Q: What is the target?

A: It is a deoxyribose-phosphate aldolase-like protein, or possibly one domain of it.

Q: Here is the target sequence: MKLNKYIDHTLLKPEATATDIEKLCLEAKQYEFASVCVNPTYVSLAYELLQDTNVNVCVVVGFPLGANITETKIMEITNALHDGASEIDMVMNISQFKSNNYDLVADEMRACKKAAGEAVVKVYHITTRILLTLFYQHNRKLANTPNFINTPSYSLSTLP

The starting binder is this nanobody: QVQLVESGGGLVQAGGSLRLSCAASGRNLRNYPMAWFRQAPGKEREFVAAVNQVGVTDYADSVKGRFTISRDNAKNTVFLQMNSLKPEDTAVYYCAAMRGPLRDYRPEDAAYWGQGTQVTVSS

In silico complex, binder last:
Amino acid sequence: MKLNKYIDHTLLKPEATATDIEKLCLEAKQYEFASVCVNPTYVSLAYELLQDTNVNVCVVVGFPLGANITETKIMEITNALHDGASEIDMVMNISQFKSNNYDLVADEMRACKKAAGEAVVKVYHITTRILLTLFYQHNRKLANTPNFINTPSYSLSTLP
Amino acid sequence: QVQLVESGGGLVQAGGSLRLSCAASGRNLRNYPMAWFRQAPGKEREFVAAVNQVGVTDYADSVKGRFTISRDNAKNTVFLQMNSLKPEDTAVYYCAAMRGPLRDYRPEDAAYWGQGTQVTVSS
């Protein structure tokens, strides 16, 4: 089993530049990773750099809070697919889920899945958030992993 | 050396149907938007239909509802189903792999072209 085919090479820091994305994509190409994962503003750049390769472009949607309204998440999905993404990492509406509004959350996820068409959709939910938070606090070696939502910067309304 | 080879063209009466195929070789083009263009004698090459890497399609207004583009990534092949053909559909049809990402489909944005297949629609 080649482990590099299961790696999503990720850069989601708000301060990441186009040069950082270029480095991310060169590394993914060199090591034949499964995908790169980027914020929406860098989907087209990543796609241009990786179009000739087998590396997929993954985008985050509703990241990091999951609190965007459904129509905004759908537009993020639709625009990212037009820009070259083929995988979607969306954050479910965590606040609505914790408010016991399960039908609203399910309806949103169904609508986003429909908008994604044939693209692979991966969903972050409350259990995944908890596990990643515990892993991050324990290991402190998540340089190629998104900053996770329990950092104080999220609670202060700015990303790290 | 990427090669695109069109097939399925020919002579058909108005109202008839044809199915064009475009087989790609030399590399897997699954990450490319694939498009059909056409060119009638003395005219510029014009966009007909496109399908992107995740199956989202787009059509020229003149062919909407009559033509259907599709792709089979396992066979590295793109198809154009043409129904209700009209004499003004007469042209050489070209398959293209588009350098992306693109919001419009200009011939100059194609990375690879096929050699074309003639479609002639008689009155």
């Amino acid at each position: 089993m080649k482990l590099n085919k299961y790696i999503d090479h990720t850069l989601l820091k708000p301060e990441a530049t186009a040069t950082d994305i270029e480095k991310l994509c060169l590394e993914a190409k060199q090591y034949e990773f499964a995908s790169v994962c980027v914020n929406p503003t860098y989907v087209s750049l990543a796609y241009e750099l990786l179009q000739d390769t087998n590396v997929n472009v993954c985008v985050v949607v509703g990241f990091p809070l999951g609190a965007n309204i459904t129509e905004t998440k759908i537009m993020e999905i639709t625009n990212a697919l037009h820009d070259g993404a083929s995988e979607i990492d969306m954050v479910m509406n965590i606040s609505q889920f914790k408010s016991n509004n399960y039908d609203l959350v399910a309806d949103e996820m169904r609508a986003c899945k429909k908008a994604a068409g044939e693209a692979v959709v991966k969903v972050y939910h409350i259990t995944t958030r908890i596990l990643l938070t515990l892993f991050y606090q324990h290991n402190r070696k998540l340089a190629n992993t998104p900053n996770f939502i329990n950092t104080p910067s999220y609670s202060l309304s700015t990303l790290p | 050396q990427v090669q695109l080879v069109e097939s399925g063209g020919g002579l058909v009466q108005a109202g008839g149907s044809l199915r064009l195929s475009c087989a790609a070789s030399g590399r897997n083009l699954r990450n490319y938007p694939m498009a059909w263009f056409r060119q009638a004698p003395g005219k510029e090459r014009e966009f007909v239909a496109a399908v992107n890497q995740v199956g989202v399609t787009d059509y020229a207004d003149s062919v909407k509802g009559r033509f259907t583009i599709s792709r089979d990534n396992a066979k590295n092949t793109v198809f154009l189903q043409m129904n209700s053909l009209k004499p003004e559909d007469t042209a050489v049809y070209y398959c293209a792999a588009m350098r992306g990402p693109l919001r419009d489909y200009r011939p100059e944005d194609a990375a690879y072209w096929g050699q074309g297949t003639q479609v002639t629609v008689s009155s």

Where do they meet?

A: The target's site includes helical residues around Y47 and H82, the loops that follow them, strand residue N56, and a loop holding E118 and A119. The nanobody reaches it with its three binding loops, CDR1, CDR2 and CDR3. Numbering runs sequentially along each chain, with no antibody scheme. All the complexes are modelled, and the binding outcomes are predicted from them rather than measured.

Q: The first trial swaps the binder's R to H at position 30 and N to S at position 31. What happens?

A: In CDR1, R30 hydrogen-bonds to target N56, and N31 to target Y47, Q51 and T53. The variant is expected to be a weaker binder. H30 only grazes target N54, while S31 keeps bonds to Y47 and Q51 but loses T53. The shorter side chains probably lack the reach.

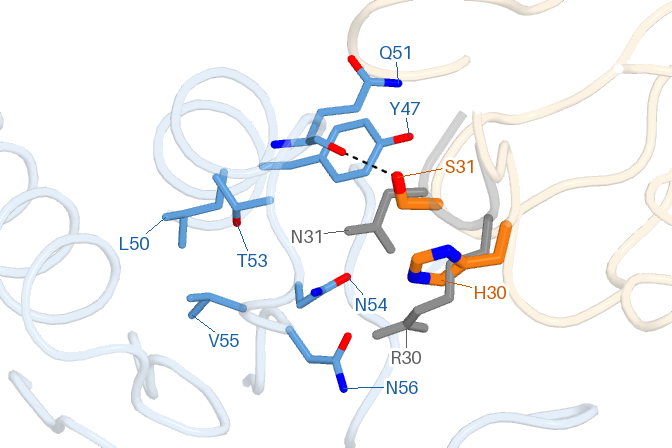
R to H at position 30 and N to S at position 31, with old side chains gray, new ones orange, and target residues including Q51 and N56 blue. Throughout, dashed lines are the polar contacts of just the one model drawn; the description keeps to bonds found in a majority of the models.

Q: What about R to P at position 30 with P to D at position 101?

A: R30 bonds to target N56, and P101 in CDR3 rests against target S44, Y47, E48 and D83. This pair comes out behind in the prediction. No reliable pose emerges, though aspartate might be repelled by the acidic E48 and D83.

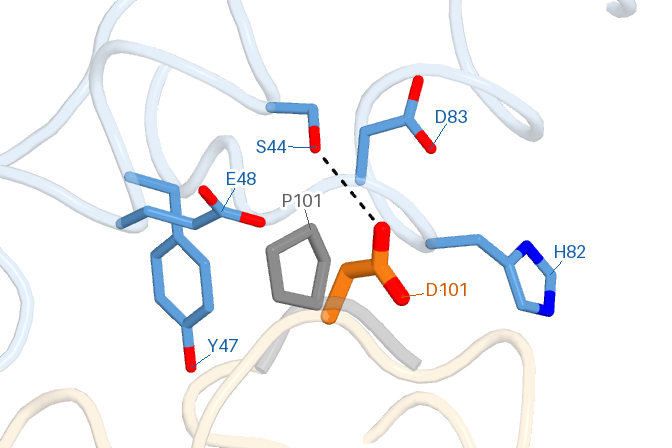
P to D at position 101, with target Y47, E48 and D83.

Q: And R to S at position 27 with G to Y at position 100?

A: R27 in CDR1 forms a salt bridge with target D52, and the backbone of G100 in CDR3 bonds to target Q51. The modelled interaction gets weaker. Y100 lies against target Y47, H82, D83 and G84, but the salt bridge disappears, as do backbone bonds to Q51 from binder positions 31, 98 and 100. Those losses may outweigh the added packing.

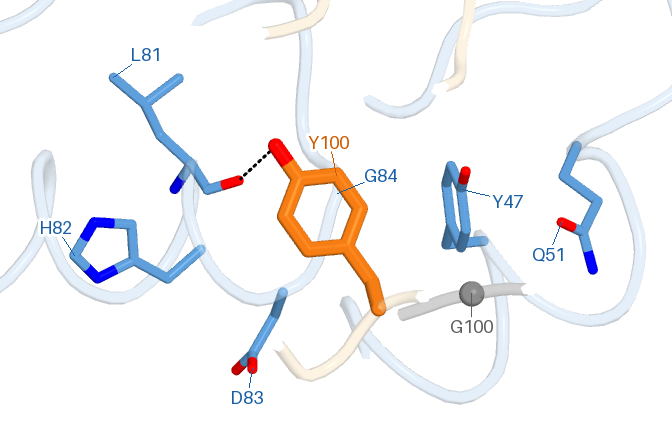
G to Y at position 100, with target Y47, Q51 and H82.

Q: How do Q to W at position 53 and R to H at position 103 fare?

A: Q53 in CDR2 bonds to the target backbone at L81, G84 and A85, while R103 in CDR3 pairs with target D83. These swaps are expected to hurt. W53 gains packing, including on target Y47, but keeps only the A85 bond. H103 meets target H82 and forms no salt bridge. Ring contacts seem a poor trade for the polar links.

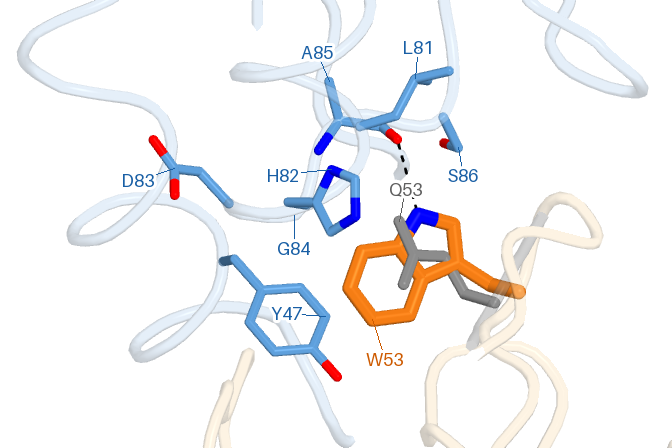
Q to W at position 53, with target Y47, G84 and A85.

Q: What comes of V to M at position 56 and D to E at position 58?

A: Both are in CDR2, where V56 brushes target H82 and D58 has no lasting contact. The variant comes out ahead in the prediction and becomes the working design. M56 settles against target L81 and H82, and binder R103 also reaches H82, while E58 has no steady partner. Fuller coverage of that helix may help, but neither swap is tested alone.

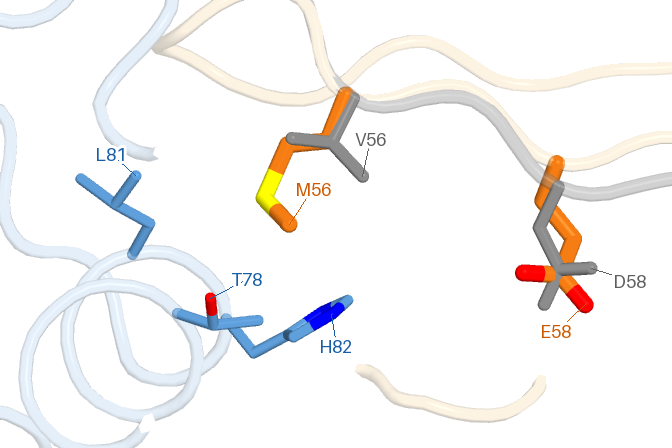
V to M at position 56 and D to E at position 58, with target L81 and H82.

Q: What about Y to W at position 32 and P to V at position 33?

A: In the working design's CDR1, Y32 leans on target Q51 and bonds to D52, while P33 skims target Y47 and Q51. This version is expected to be a stronger binder, and both swaps carry forward. W32 covers Q51 and D52 and bonds to the Q51 backbone, V33 stays peripheral, and binder N52 gains a bond to the target's L81 backbone. The broader ring may suit this loop, though removing proline could also matter.

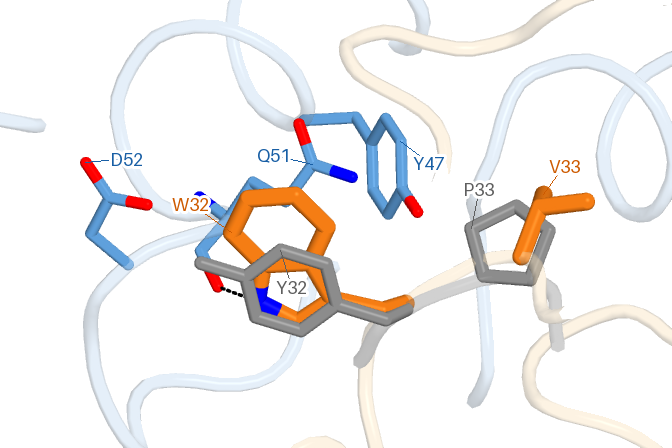
Y to W at position 32 and P to V at position 33, with target Y47, Q51 and D52.

Q: And V to L at position 33 with M to Q at position 56?

A: V33 lightly touches target Y47 and Q51, and M56 lies on target L81 and H82. The result is inferior by the score. L33 makes little contact, Q56 keeps only L81, and binder N52 loses its new bond. A polar side chain at 56 may cover this patch less well.

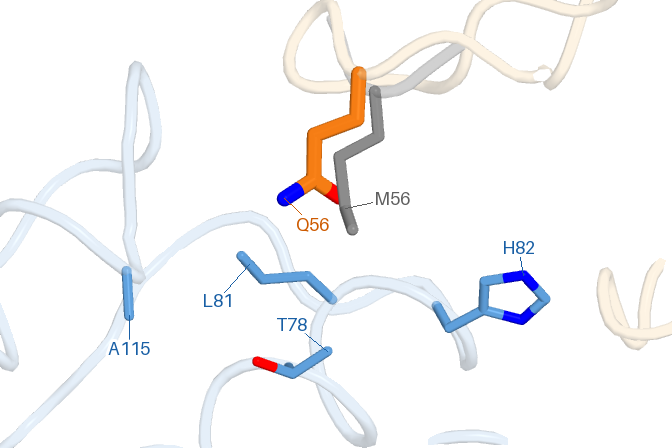
M to Q at position 56, with target L81 and H82.

Q: What happens with R to K at position 30 and G to P at position 100?

A: R30 now bonds to target N54 and N56, and G100 to target Q51. The modelled interaction gets far weaker. K30 retains the N56 bond, but P100 sits against target Y47, D83 and G84 without bonding to Q51. Binder W32 loses Q51 too, although R99 picks it up. Proline is rigid and has no backbone amide hydrogen, so it plausibly disrupts the loop's fit.

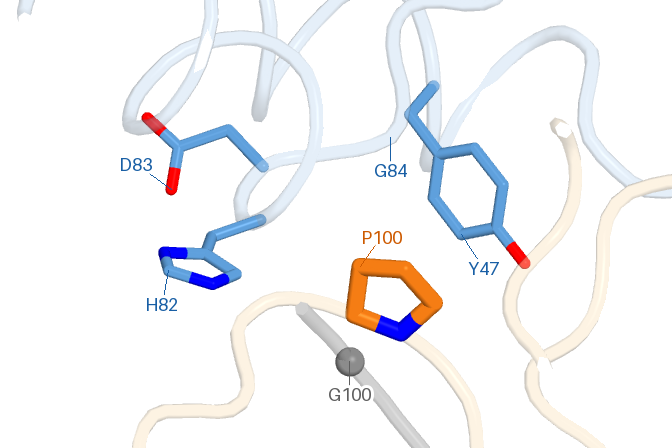
G to P at position 100, with the old binder laid onto the new pose beside target Y47, D83 and G84.

Q: How about W to H at position 32 and Q to W at position 53?

A: W32 covers target Q51 and D52, and Q53 bonds to the target backbone at L81, G84 and A85. The pair comes out far behind in the prediction. H32 still touches both partners but loses the Q51 backbone bond, and W53 again keeps only its bond to A85. Losing backbone bonds in two places is a likely cause.

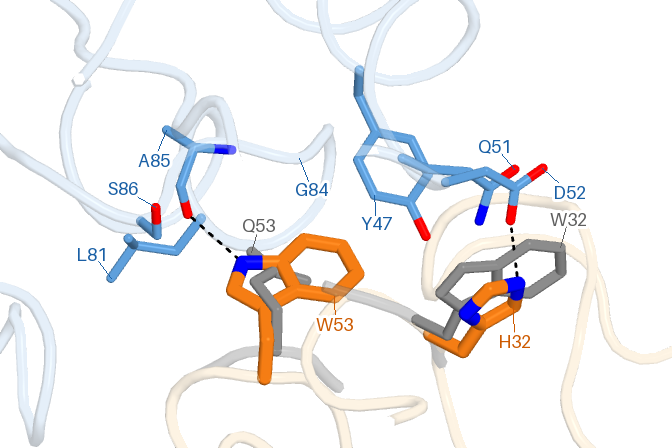
W to H at position 32 and Q to W at position 53, with target Q51, D52, G84 and A85.

Q: And G to S at position 55 with M to E at position 56?

A: G55 in CDR2 just reaches target E118, and M56 rests on target L81 and H82. This variant is expected to be a much weaker binder. Its pose is too uncertain for contacts to explain why, though a charge beside the hydrophobic L81 could be costly.

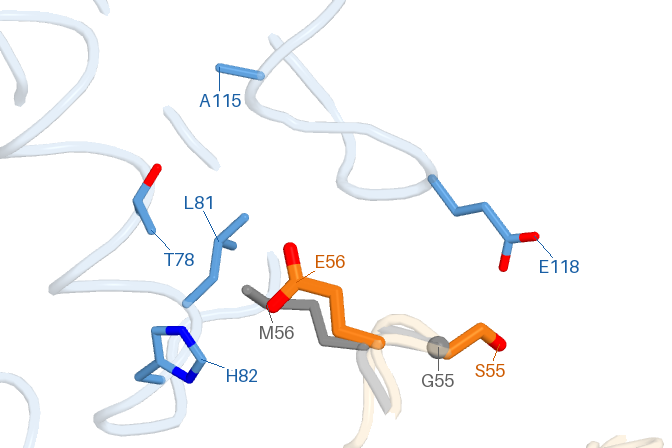
G to S at position 55 and M to E at position 56, laid onto the earlier design's pose beside target L81, H82 and E118.

Q: What do M to V at position 56 and D to N at position 104 do?

A: M56 contacts target L81 and H82, while D104 in CDR3 has no stable partner. The modelled interaction gets stronger, making this the working design. The restored V56 now contacts both L81 and H82, and N104 remains unengaged. Binder Q53 gains a bond to target S86 but loses those to L81 and A85. The contacts don't clearly explain the gain, though shedding a negative charge might suit this acidic site.

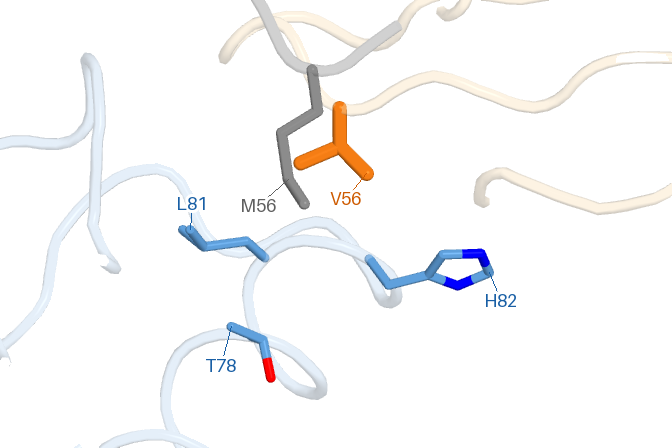
M to V at position 56, with target L81 and H82.

Q: What about G to K at position 100 and P to I at position 101?

A: G100 bonds to target Q51, and P101 nestles against target Y47, E48 and D83. Together the swaps are expected to hurt badly. K100 loses the bond and scarcely reaches E48, while I101 trades E48 for target H82. The larger residues probably fit this stretch of CDR3 poorly, despite some contacts gained elsewhere.

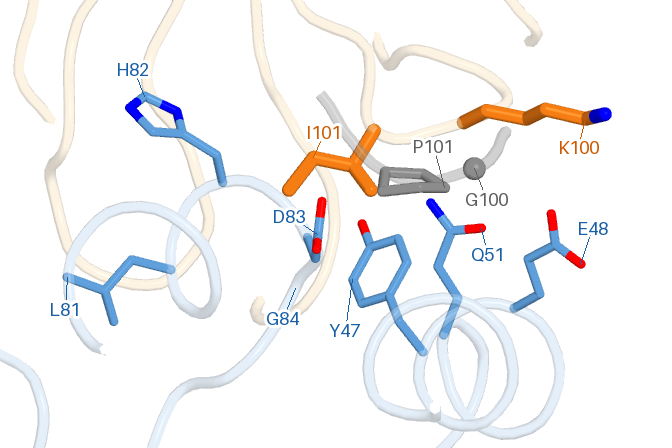
G to K at position 100 and P to I at position 101, with target Y47, E48, Q51 and H82.

Q: And R to S at position 30 with G to A at position 100?

A: R30 holds target N54 and N56, and G100 holds target Q51, all by hydrogen bonds. By the score, the variant is inferior. S30 has no lasting contact, and A100 only skims the surface without the Q51 bond. Even a methyl group may be too much at 100, but the lost arginine could also be responsible.

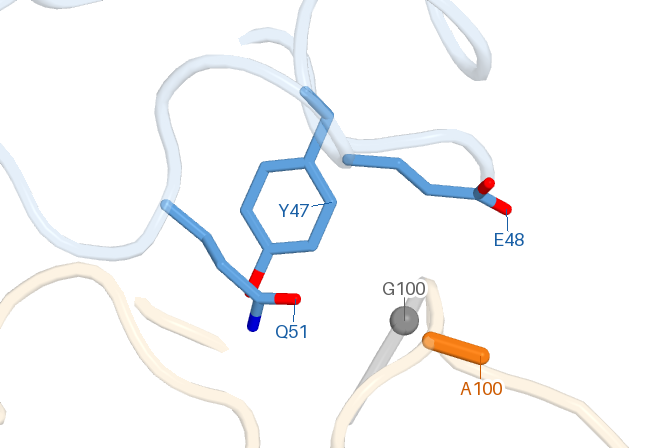
G to A at position 100, with target Y47, E48 and Q51.

Q: How do G to Y at position 55 and G to H at position 100 fare?

A: G55 grazes target E118, and G100 makes its backbone bond to target Q51. The prediction puts this pair behind. Y55 lies against E118, and H100 bonds to target E48 instead of Q51. The new contacts apparently fail to replace what the glycines provide.

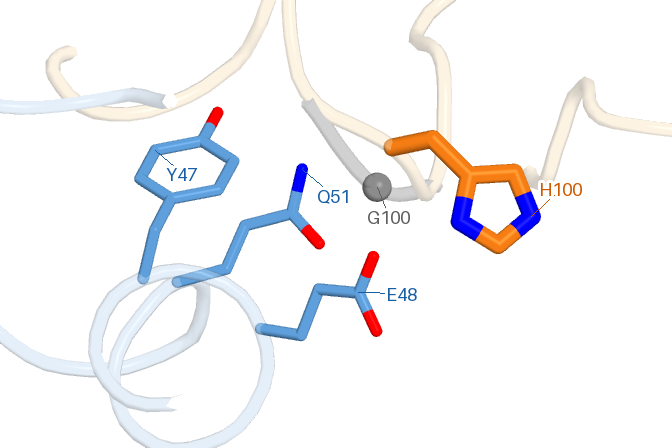
G to H at position 100, with target Y47, E48 and Q51.

Q: What comes of R to S at position 99 and P to T at position 101?

A: R99 in CDR3 brushes target Q51, and P101 touches target Y47, E48 and D83. A weaker binder is expected. S99 stays marginal, and T101 loses E48. Binder R27 and R103 regain salt bridges, which suggests that these cannot make up for proline's shape and stiffness.

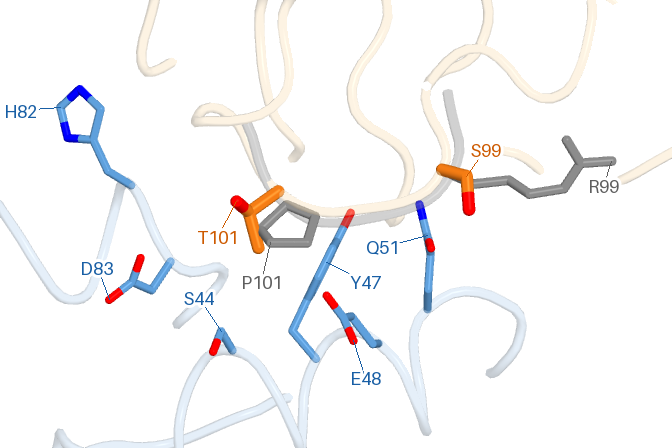
R to S at position 99 and P to T at position 101, with target Y47, E48, Q51 and D83.

Q: And N to S at position 28 with R to Y at position 99?

A: N28 in CDR1 has only faint contact with target N54, as R99 does with target Q51. The prediction is about level, so the working design stays. S28 has no steady partner and Y99 still only grazes Q51. Both positions seem peripheral, and bonds gained by binder R27 and R30 bring no clear net benefit.

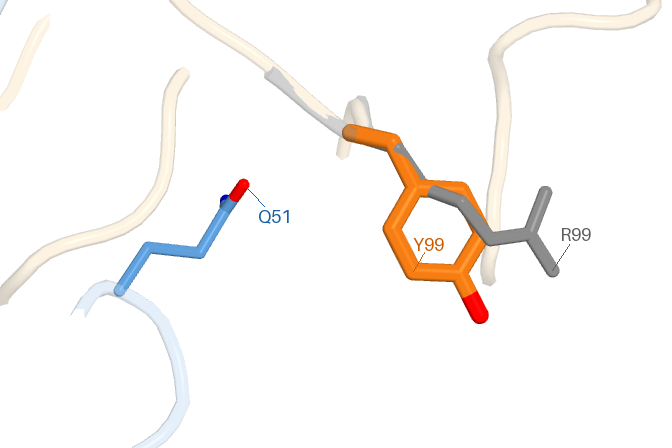
R to Y at position 99, with target Q51.

Q: Which design is best overall?

A: It carries Y to W at position 32, P to V at position 33, D to E at position 58 and D to N at position 104, with position 56 back at valine. It is expected to be a far stronger binder than the start, and its interface is confidently predicted.

Its sequence is: QVQLVESGGGLVQAGGSLRLSCAASGRNLRNWVMAWFRQAPGKEREFVAAVNQVGVTEYADSVKGRFTISRDNAKNTVFLQMNSLKPEDTAVYYCAAMRGPLRNYRPEDAAYWGQGTQVTVSS

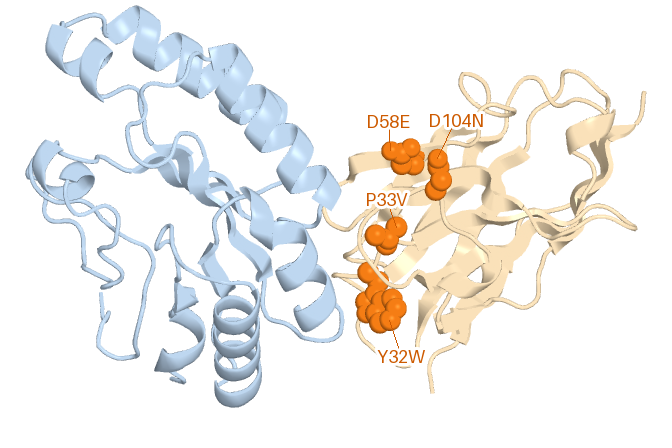
The whole final complex, with the target pale blue, the binder pale orange, and side chains that differ from the start as orange spheres.

Q: What does this target want from a binder?

A: The predictions favor hydrogen bonds around target Q51, made by the backbones of binder M98 and G100 and by a broad aromatic, W32. Nearby, the binder's long R30 reaches target N54 and N56, and its polar N31 links target Y47 and T53. The compact binder P101 fits against target Y47, E48 and D83.

Around target L81, H82 and S86, they favor nonpolar binder residues V54, V56 and L102, supported by hydrogen bonds from N52 and Q53. Binder E58 also bonds to H82 in the final complex.

They disfavor variants that replace G100 or P101, shorten R30, put tryptophan at 53, or put a polar or acidic side chain at 56. Because the swaps all come in pairs, these preferences for single positions remain inferences.